# Mutating a nanobody against an EssD-like protein

The target is a Type VII secretion system protein EssD-like domain-containing protein from Rotaria sp. Silwood2, possibly just one domain of it.

Target: MGLSGTVNGKEINKNLFYENANKLEVCHINNDAMGSIKEIYTEPNSKRVQYIYAVIHRRHLDTGSEVSKKCRKILKESYNYVEGDACGHIIARRLGGTGNDIKNLFPQNSQVNNTTYKSMEARVYNHVKSGTGCYTEMHVRLDYDDSNNHSTIEKRPYRIIYLIVFKDAHGQTIRIEADCEENPKSSPTDKLATENVVVLSVSEP

Starting nanobody: EVQLVESGGGLVQAGGSLRLSCVASGINIDGSTMAWYRQPPGNERDWVATIGVFKTQYADSVKGRFTVSRDNAKNTLYLQMNSLEPEDTATYYCWDDNFEIWGQGTLVTVSS

Here is the predicted structure of the unmutated complex.
Amino acid sequence: MGLSGTVNGKEINKNLFYENANKLEVCHINNDAMGSIKEIYTEPNSKRVQYIYAVIHRRHLDTGSEVSKKCRKILKESYNYVEGDACGHIIARRLGGTGNDIKNLFPQNSQVNNTTYKSMEARVYNHVKSGTGCYTEMHVRLDYDDSNNHSTIEKRPYRIIYLIVFKDAHGQTIRIEADCEENPKSSPTDKLATENVVVLSVSEP
Amino acid sequence: EVQLVESGGGLVQAGGSLRLSCVASGINIDGSTMAWYRQPPGNERDWVATIGVFKTQYADSVKGRFTVSRDNAKNTLYLQMNSLEPEDTATYYCWDDNFEIWGQGTLVTVSS
Repeated sequence: MGLSGTVNGKEINKNLFYENANKLEVCHINNDAMGSIKEIYTEPNSKRVQYIYAVIHRRHLDTGSEVSKKCRKILKESYNYVEGDACGHIIARRLGGTGNDIKNLFPQNSQVNNTTYKSMEARVYNHVKSGTGCYTEMHVRLDYDDSNNHSTIEKRPYRIIYLIVFKDAHGQTIRIEADCEENPKSSPTDKLATENVVVLSVSEP
Repeated sequence: EVQLVESGGGLVQAGGSLRLSCVASGINIDGSTMAWYRQPPGNERDWVATIGVFKTQYADSVKGRFTVSRDNAKNTLYLQMNSLEPEDTATYYCWDDNFEIWGQGTLVTVSS
């Protein structure tokens, strides 16, 4: 794993991003069963998703699926769904994310302006579409607020952090971007603490 | 040209050790999810180990005996095989999941 960058002059590496992964189970997907999704890290007992890793190639673009009726029901009944939430994809449909597996889905605040995520999705899409053999590696971390759920596991993330590596056809890193999608349970005027992983650029030797 | 080339296979007695190498050319393996598979004579290709973005996983049959590692400076994936058994006899293949390419394979024969 060669993921690293610099924020405010200090080195940030993949171990900081994945600091909670040691205690998790990993499901490695070695085919297209989950579209562009390649690894899912879950808690052993609750199966709550903590990390997703996806590799977006041209063949994955626009191959994702709508949220299935079964998954919609599960989200509404078992995922701490808030009235008015949408059923959101963690890895977008346009980037090959499935709607047929609950592990790629979350209750998403429908009132929040998600311009940052849509812009990120478009940059990934355009990179992969425009260059022969160009692809992206998407690292996703889901953050949960466990402070108030003593007897019930919180399955609605309050924040999703994306770390995206843009690659050329030879696997050389062109750039790395970090983005954060806030997912409050209330209106967008509520203030939330944010934590961003900012990677300015990857220097070539 | 993009390719993976395995080496290090050969004949070894039971209890012995071998280290397989998989050298990539035309691609940079840094950050790739990569795996080792093996195909015993007359059988289907079996998964051996995967080095993922954070965690490495092993098939139960090799856990504790085999170790996957990566040297990004040499653009090379390794499989260290210790305490070899006749059941480990197979052609070993390197796989890069990000580029979806196979190596040509290297034959390992473990004699009793």

Numbering runs sequentially along each chain, not by an antibody scheme. All structures and outcomes here are computed predictions about the interface, not measurements.

The site spans a target sheet and its neighbouring helices and loops. The binder's CDR1 lies by target K167 and H170, CDR2 by target Y18, V26, E39 and Y41, and CDR3 by target D32, H57, R59 and Y135. Mutations always refer to the binder.

## 1. G31F/F54R

Does G31F/F54R leave the binder's affinity intact? No, predicted affinity drops sharply.

Binder G31, in CDR1, only grazes target Y53 and E137, while F54, in CDR2, rests against target Y18, A21, N22 and Y41. The variant has no reliable pose. Added bulk at 31 or a charge among the tyrosines could be responsible.

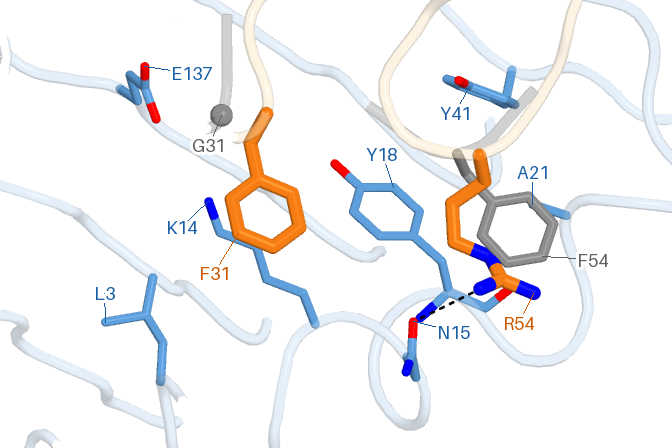
G31F/F54R near target Y18, Y41 and E137, with old side chains gray, new ones orange and target residues blue. The close-ups each come from a single predicted structure, whose polar contacts are dashed; the text goes by what most predictions agree on, which may be fewer bonds.

## 2. G52D/V53A

Does the G52D/V53A variant bind less well than the running best? Yes, it is predicted to bind far less well.

In CDR2, G52 sits beside target E39, and V53 nestles among target Y18, Y41, Y53 and H139. No dependable pose emerges. Aspartate may repel target E39, and alanine may leave the aromatic pocket underfilled.

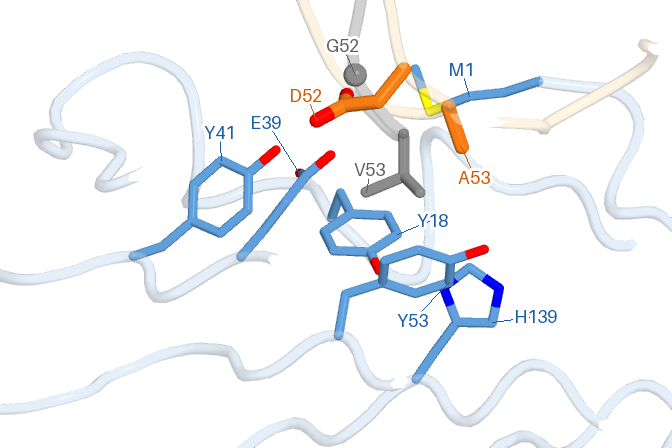
G52D/V53A laid onto the earlier pose, near target Y18, E39, Y41 and H139.

## 3. K55R

True or false: the K55R variant binds less tightly than the running best. True, its modelled binding is much weaker.

Binder K55, in CDR2, lies across target V26 and Y41 and hydrogen-bonds to the backbone of target N22 and L24. Arginine keeps the charge, yet the pose becomes uncertain. Its broad, flat tip may fit poorly where lysine's compact amine sits.

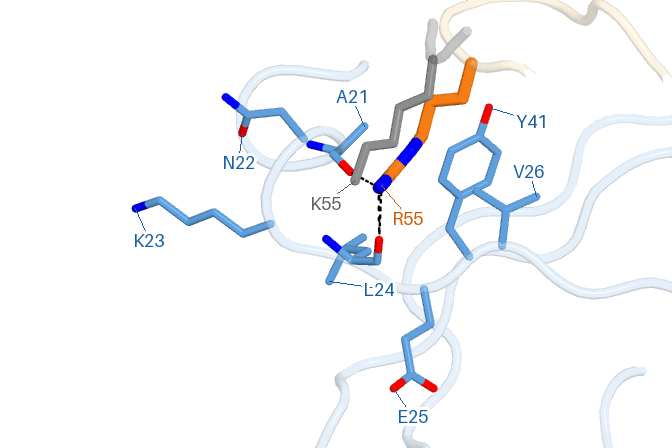
K55R near target N22, L24, V26 and Y41.

## 4. V53K/K55R

Would V53K/K55R disrupt binding? Yes, predicted binding is badly disrupted.

Lysine replaces the valine in the target's aromatic pocket, and no convincing pose results. A charge there could be costly, but K55R does comparable damage alone, so V53K cannot be judged.

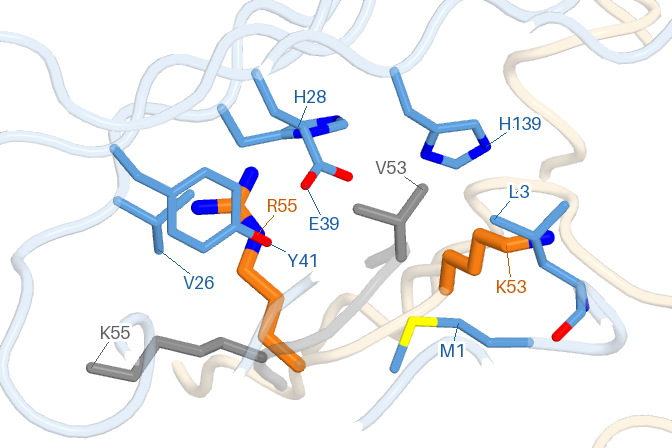
V53K/K55R laid onto the earlier pose, near target V26, E39, Y41 and H139.

## 5. G52L

After G52L, does the binder bind more or less avidly? More avidly, the prediction suggests.

Where glycine barely reaches target E39, leucine packs against target V26, H28 and E39, probably covering a bare patch of the sheet. Binder V53 also gains contacts with target K14 and E39, although K55 loses its backbone hydrogen bond to target Y41 and D97 stops packing against target K38. G52L joins the running best.

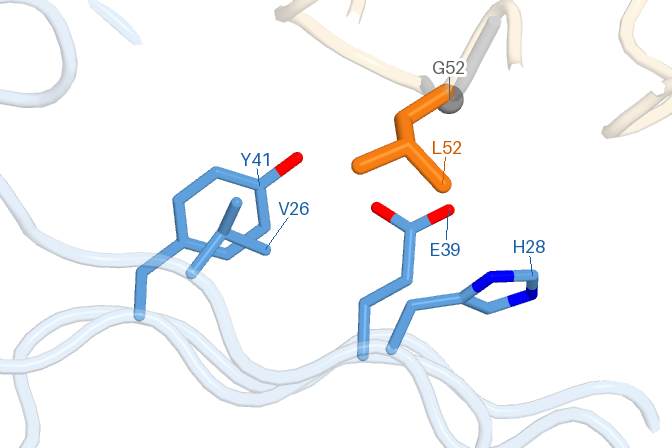
G52L near target V26, H28 and E39.

## 6. D97E

Does D97E leave affinity intact? Predicted affinity actually increases.

In CDR3, D97 hydrogen-bonds to target H28. Glutamate keeps that bond and, being one carbon longer, also leans on target N30. CDR1 shifts too, losing bonds to target K167 and H170 and gaining one to target Q172, so extra reach may be only part of the explanation. D97E is carried forward.

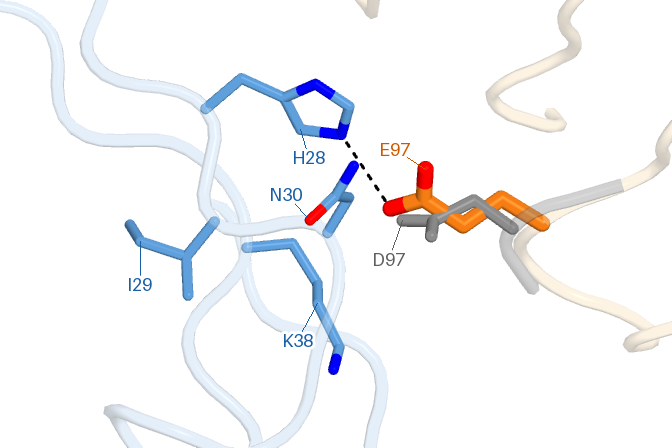
D97E near target H28, N30 and K38.

## 7. F54T

Does the F54T variant bind less well than the running best? Yes, far less well in the prediction.

Threonine removes the ring that contacts target Y18, A21, N22 and Y41, and this variant finds no trustworthy pose. In this background, the smaller side chain may provide too little packing.

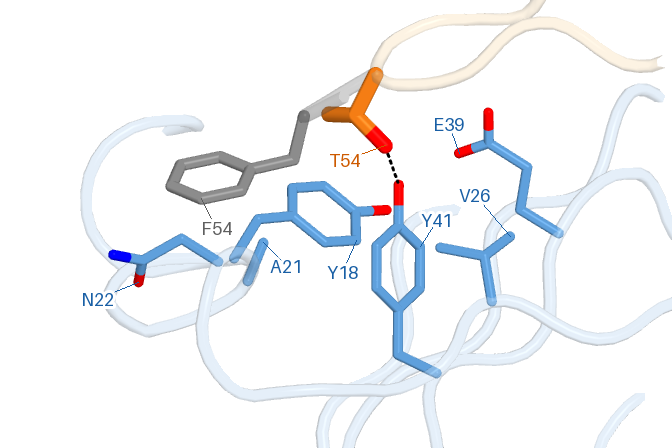
F54T near target Y18, A21, N22 and Y41.

## 8. T50V/K55W

True or false: the T50V/K55W variant binds less tightly than the running best. True, computed binding falls steeply.

Binder T50, in CDR2, only brushes target H28. Tryptophan at 55 removes the amine that bonds to the target's backbone at N22 and L24, and the pose is unresolved. That loss is a plausible cause, though T50V may contribute.

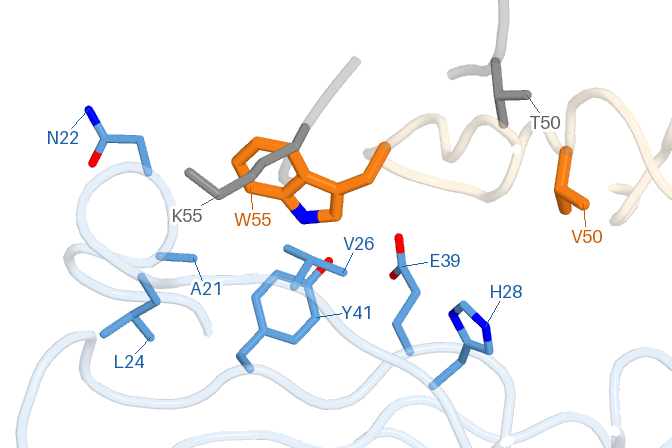
T50V/K55W near target N22, L24, V26 and H28.

## 9. F99Y

Would F99Y disrupt binding? No, predicted binding looks undisturbed.

Either ring at this CDR3 position lies against target Y135, A169, H170 and G171. Tyrosine's hydroxyl adds a hydrogen bond to the backbone of target A169, while binder G26 loses its bond to target Q172. The shared ring seems to do the work, and F99 stays.

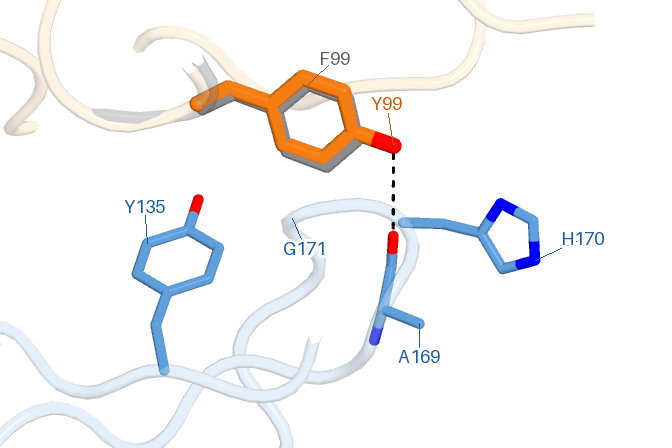
F99Y near target Y135, A169, H170 and G171.

## 10. S32Y/F54K

After S32Y/F54K, does the binder bind more or less avidly? Much less avidly, according to the prediction.

Binder S32, in CDR1, scarcely meets target E137, and F54 faces target Y18 and Y41. The variant cannot be placed with confidence. Tyrosine might crowd the interface, or lysine might suit that largely nonpolar patch poorly.

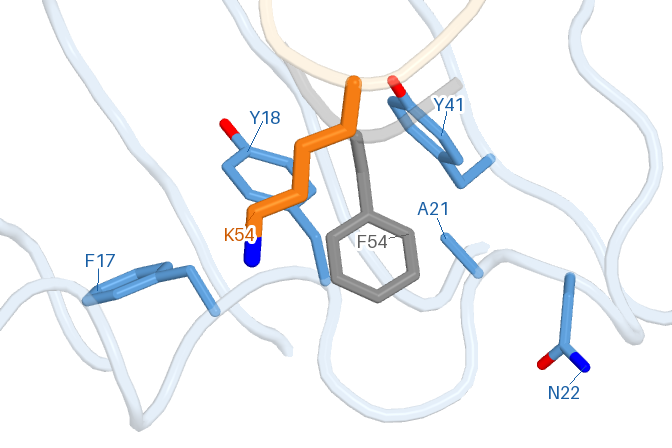
F54K near target Y18, A21, N22 and Y41.

## 11. F54T/E100R

Does F54T/E100R leave affinity intact? Predicted affinity in fact rises.

Binder T54 keeps the packing against target Y18, A21 and Y41 and the backbone bond to Y41. It gives up target N22 but adds a side-chain hydrogen bond to Y41. In CDR3, E100 pairs with target R59, whereas R100 forms a salt bridge with target D32 despite R59's like charge nearby. CDR1 regains its bonds to target K167 and H170, while bonds to target E39, Y53 and Q172 are lost.

Since F54T alone fares badly, E100R makes the difference here, perhaps by anchoring a pose that accommodates threonine. Whether threonine itself helps is unknown. Both mutations join the running best.

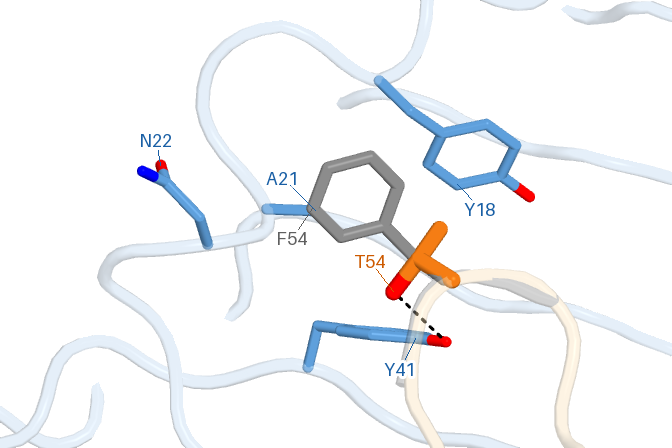
F54T near target Y18, A21, N22 and Y41.

## 12. R100V

Does the R100V variant bind less well than the running best? Yes, it is expected to bind far less well.

Valine loses the salt bridge with target D32 and makes no lasting contact. Relief from the repulsion of target R59 evidently does not compensate, which suggests the bridge is an important anchor.

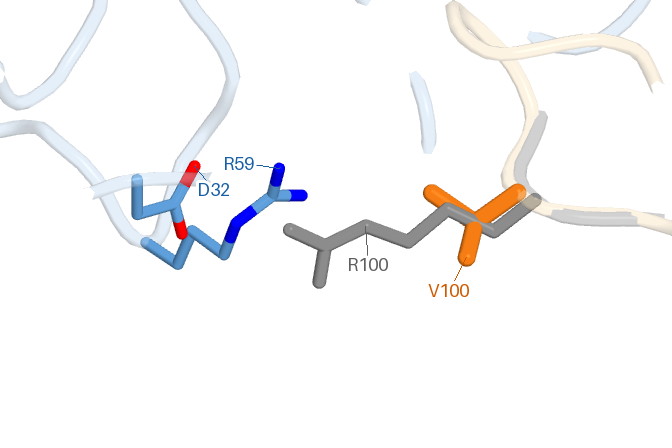
R100V near target D32 and R59.

## 13. N98Y

True or false: the N98Y variant binds less tightly than the running best. True, and the predicted loss is large.

Binder N98, in CDR3, sits against target V55, its backbone hydrogen-bonded to target H57. Tyrosine leaves no credible pose, perhaps because its ring is too large for this spot.

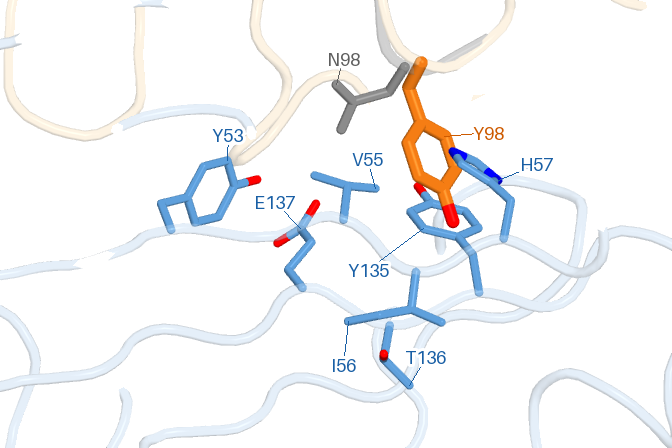
N98Y laid onto the earlier pose, near target Y53, V55, H57 and E137.

## 14. L52G

Would L52G disrupt binding? Yes, modelled binding suffers severely.

Restoring glycine removes the side chain that covers target V26, H28 and E39, and the pose becomes unreliable. The starting design manages with glycine, so the running best may depend more heavily on this packing.

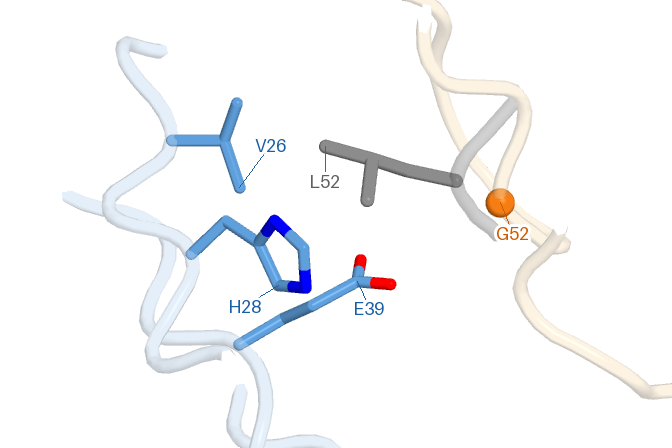
L52G laid onto the earlier pose, near target V26, H28 and E39.

## 15. N28T/L52G

After N28T/L52G, does the binder bind more or less avidly? Far less avidly, the prediction indicates.

Binder N28, in CDR1, pairs backbone to backbone with target H170, touches target G171 and hydrogen-bonds to target Q172. No firm pose is found, but L52G alone has that effect, leaving threonine's contribution unclear.

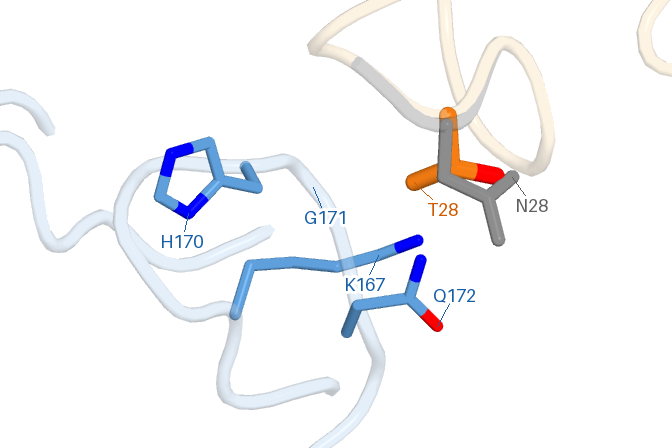
N28T laid onto the earlier pose, near target H170, G171 and Q172.

## 16. G31R/N98D

Does G31R/N98D leave affinity intact? No, computed affinity plunges.

Binder G31 now has a backbone hydrogen bond to target Y53, and N98 rests on target V55. The variant yields no confident placement. Arginine may crowd the glycine's close approach, or aspartate may be repelled by target E137.

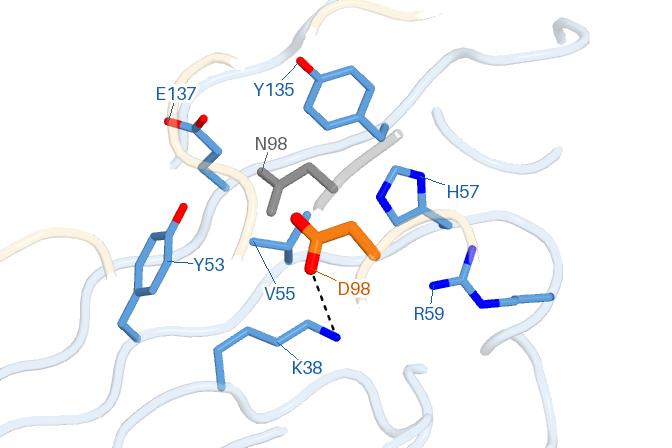
N98D near target V55, H57 and E137.

## What this target wants

The best design overall is G52L/F54T/D97E/E100R, with a confidently modelled interface and predicted binding far better than the start.

Final nanobody: EVQLVESGGGLVQAGGSLRLSCVASGINIDGSTMAWYRQPPGNERDWVATILVTKTQYADSVKGRFTVSRDNAKNTLYLQMNSLEPEDTATYYCWDENFRIWGQGTLVTVSS

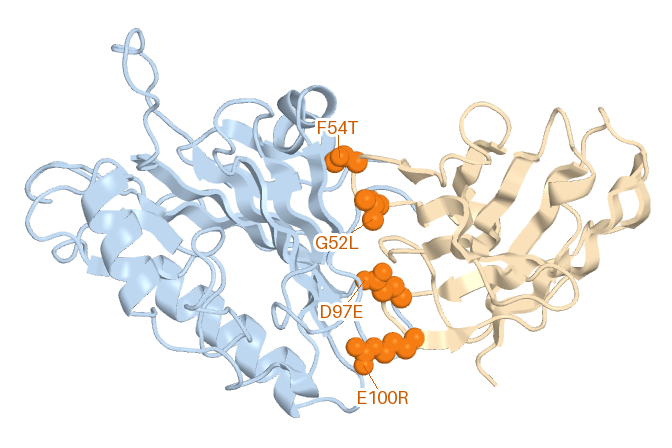
The final complex, with the target pale blue, the binder pale orange and changed side chains as orange spheres.

In the binder's CDR2, the predictions favor leucine at 52 over target V26 and H28, and lysine at 55 reaching the target's backbone. They keep valine at 53 in the aromatic pocket, though its replacements appear only in pairs. Position 54 takes phenylalanine against target Y18 and Y41, or threonine when R100 accompanies it.

In CDR3, they favor glutamate at 97 by target H28 and N30, asparagine at 98, an aromatic ring at 99 against target Y135 and H170, and arginine at 100 pairing with target D32. CDR1 contributes backbone hydrogen bonds from binder N28, D30 and G31.

The predictions argue against glycine at 52, arginine at 55, tyrosine at 98 and valine at 100. Large residues at 31 or 32 and positive charges at 54 are also suspect, although that evidence comes only from paired mutations.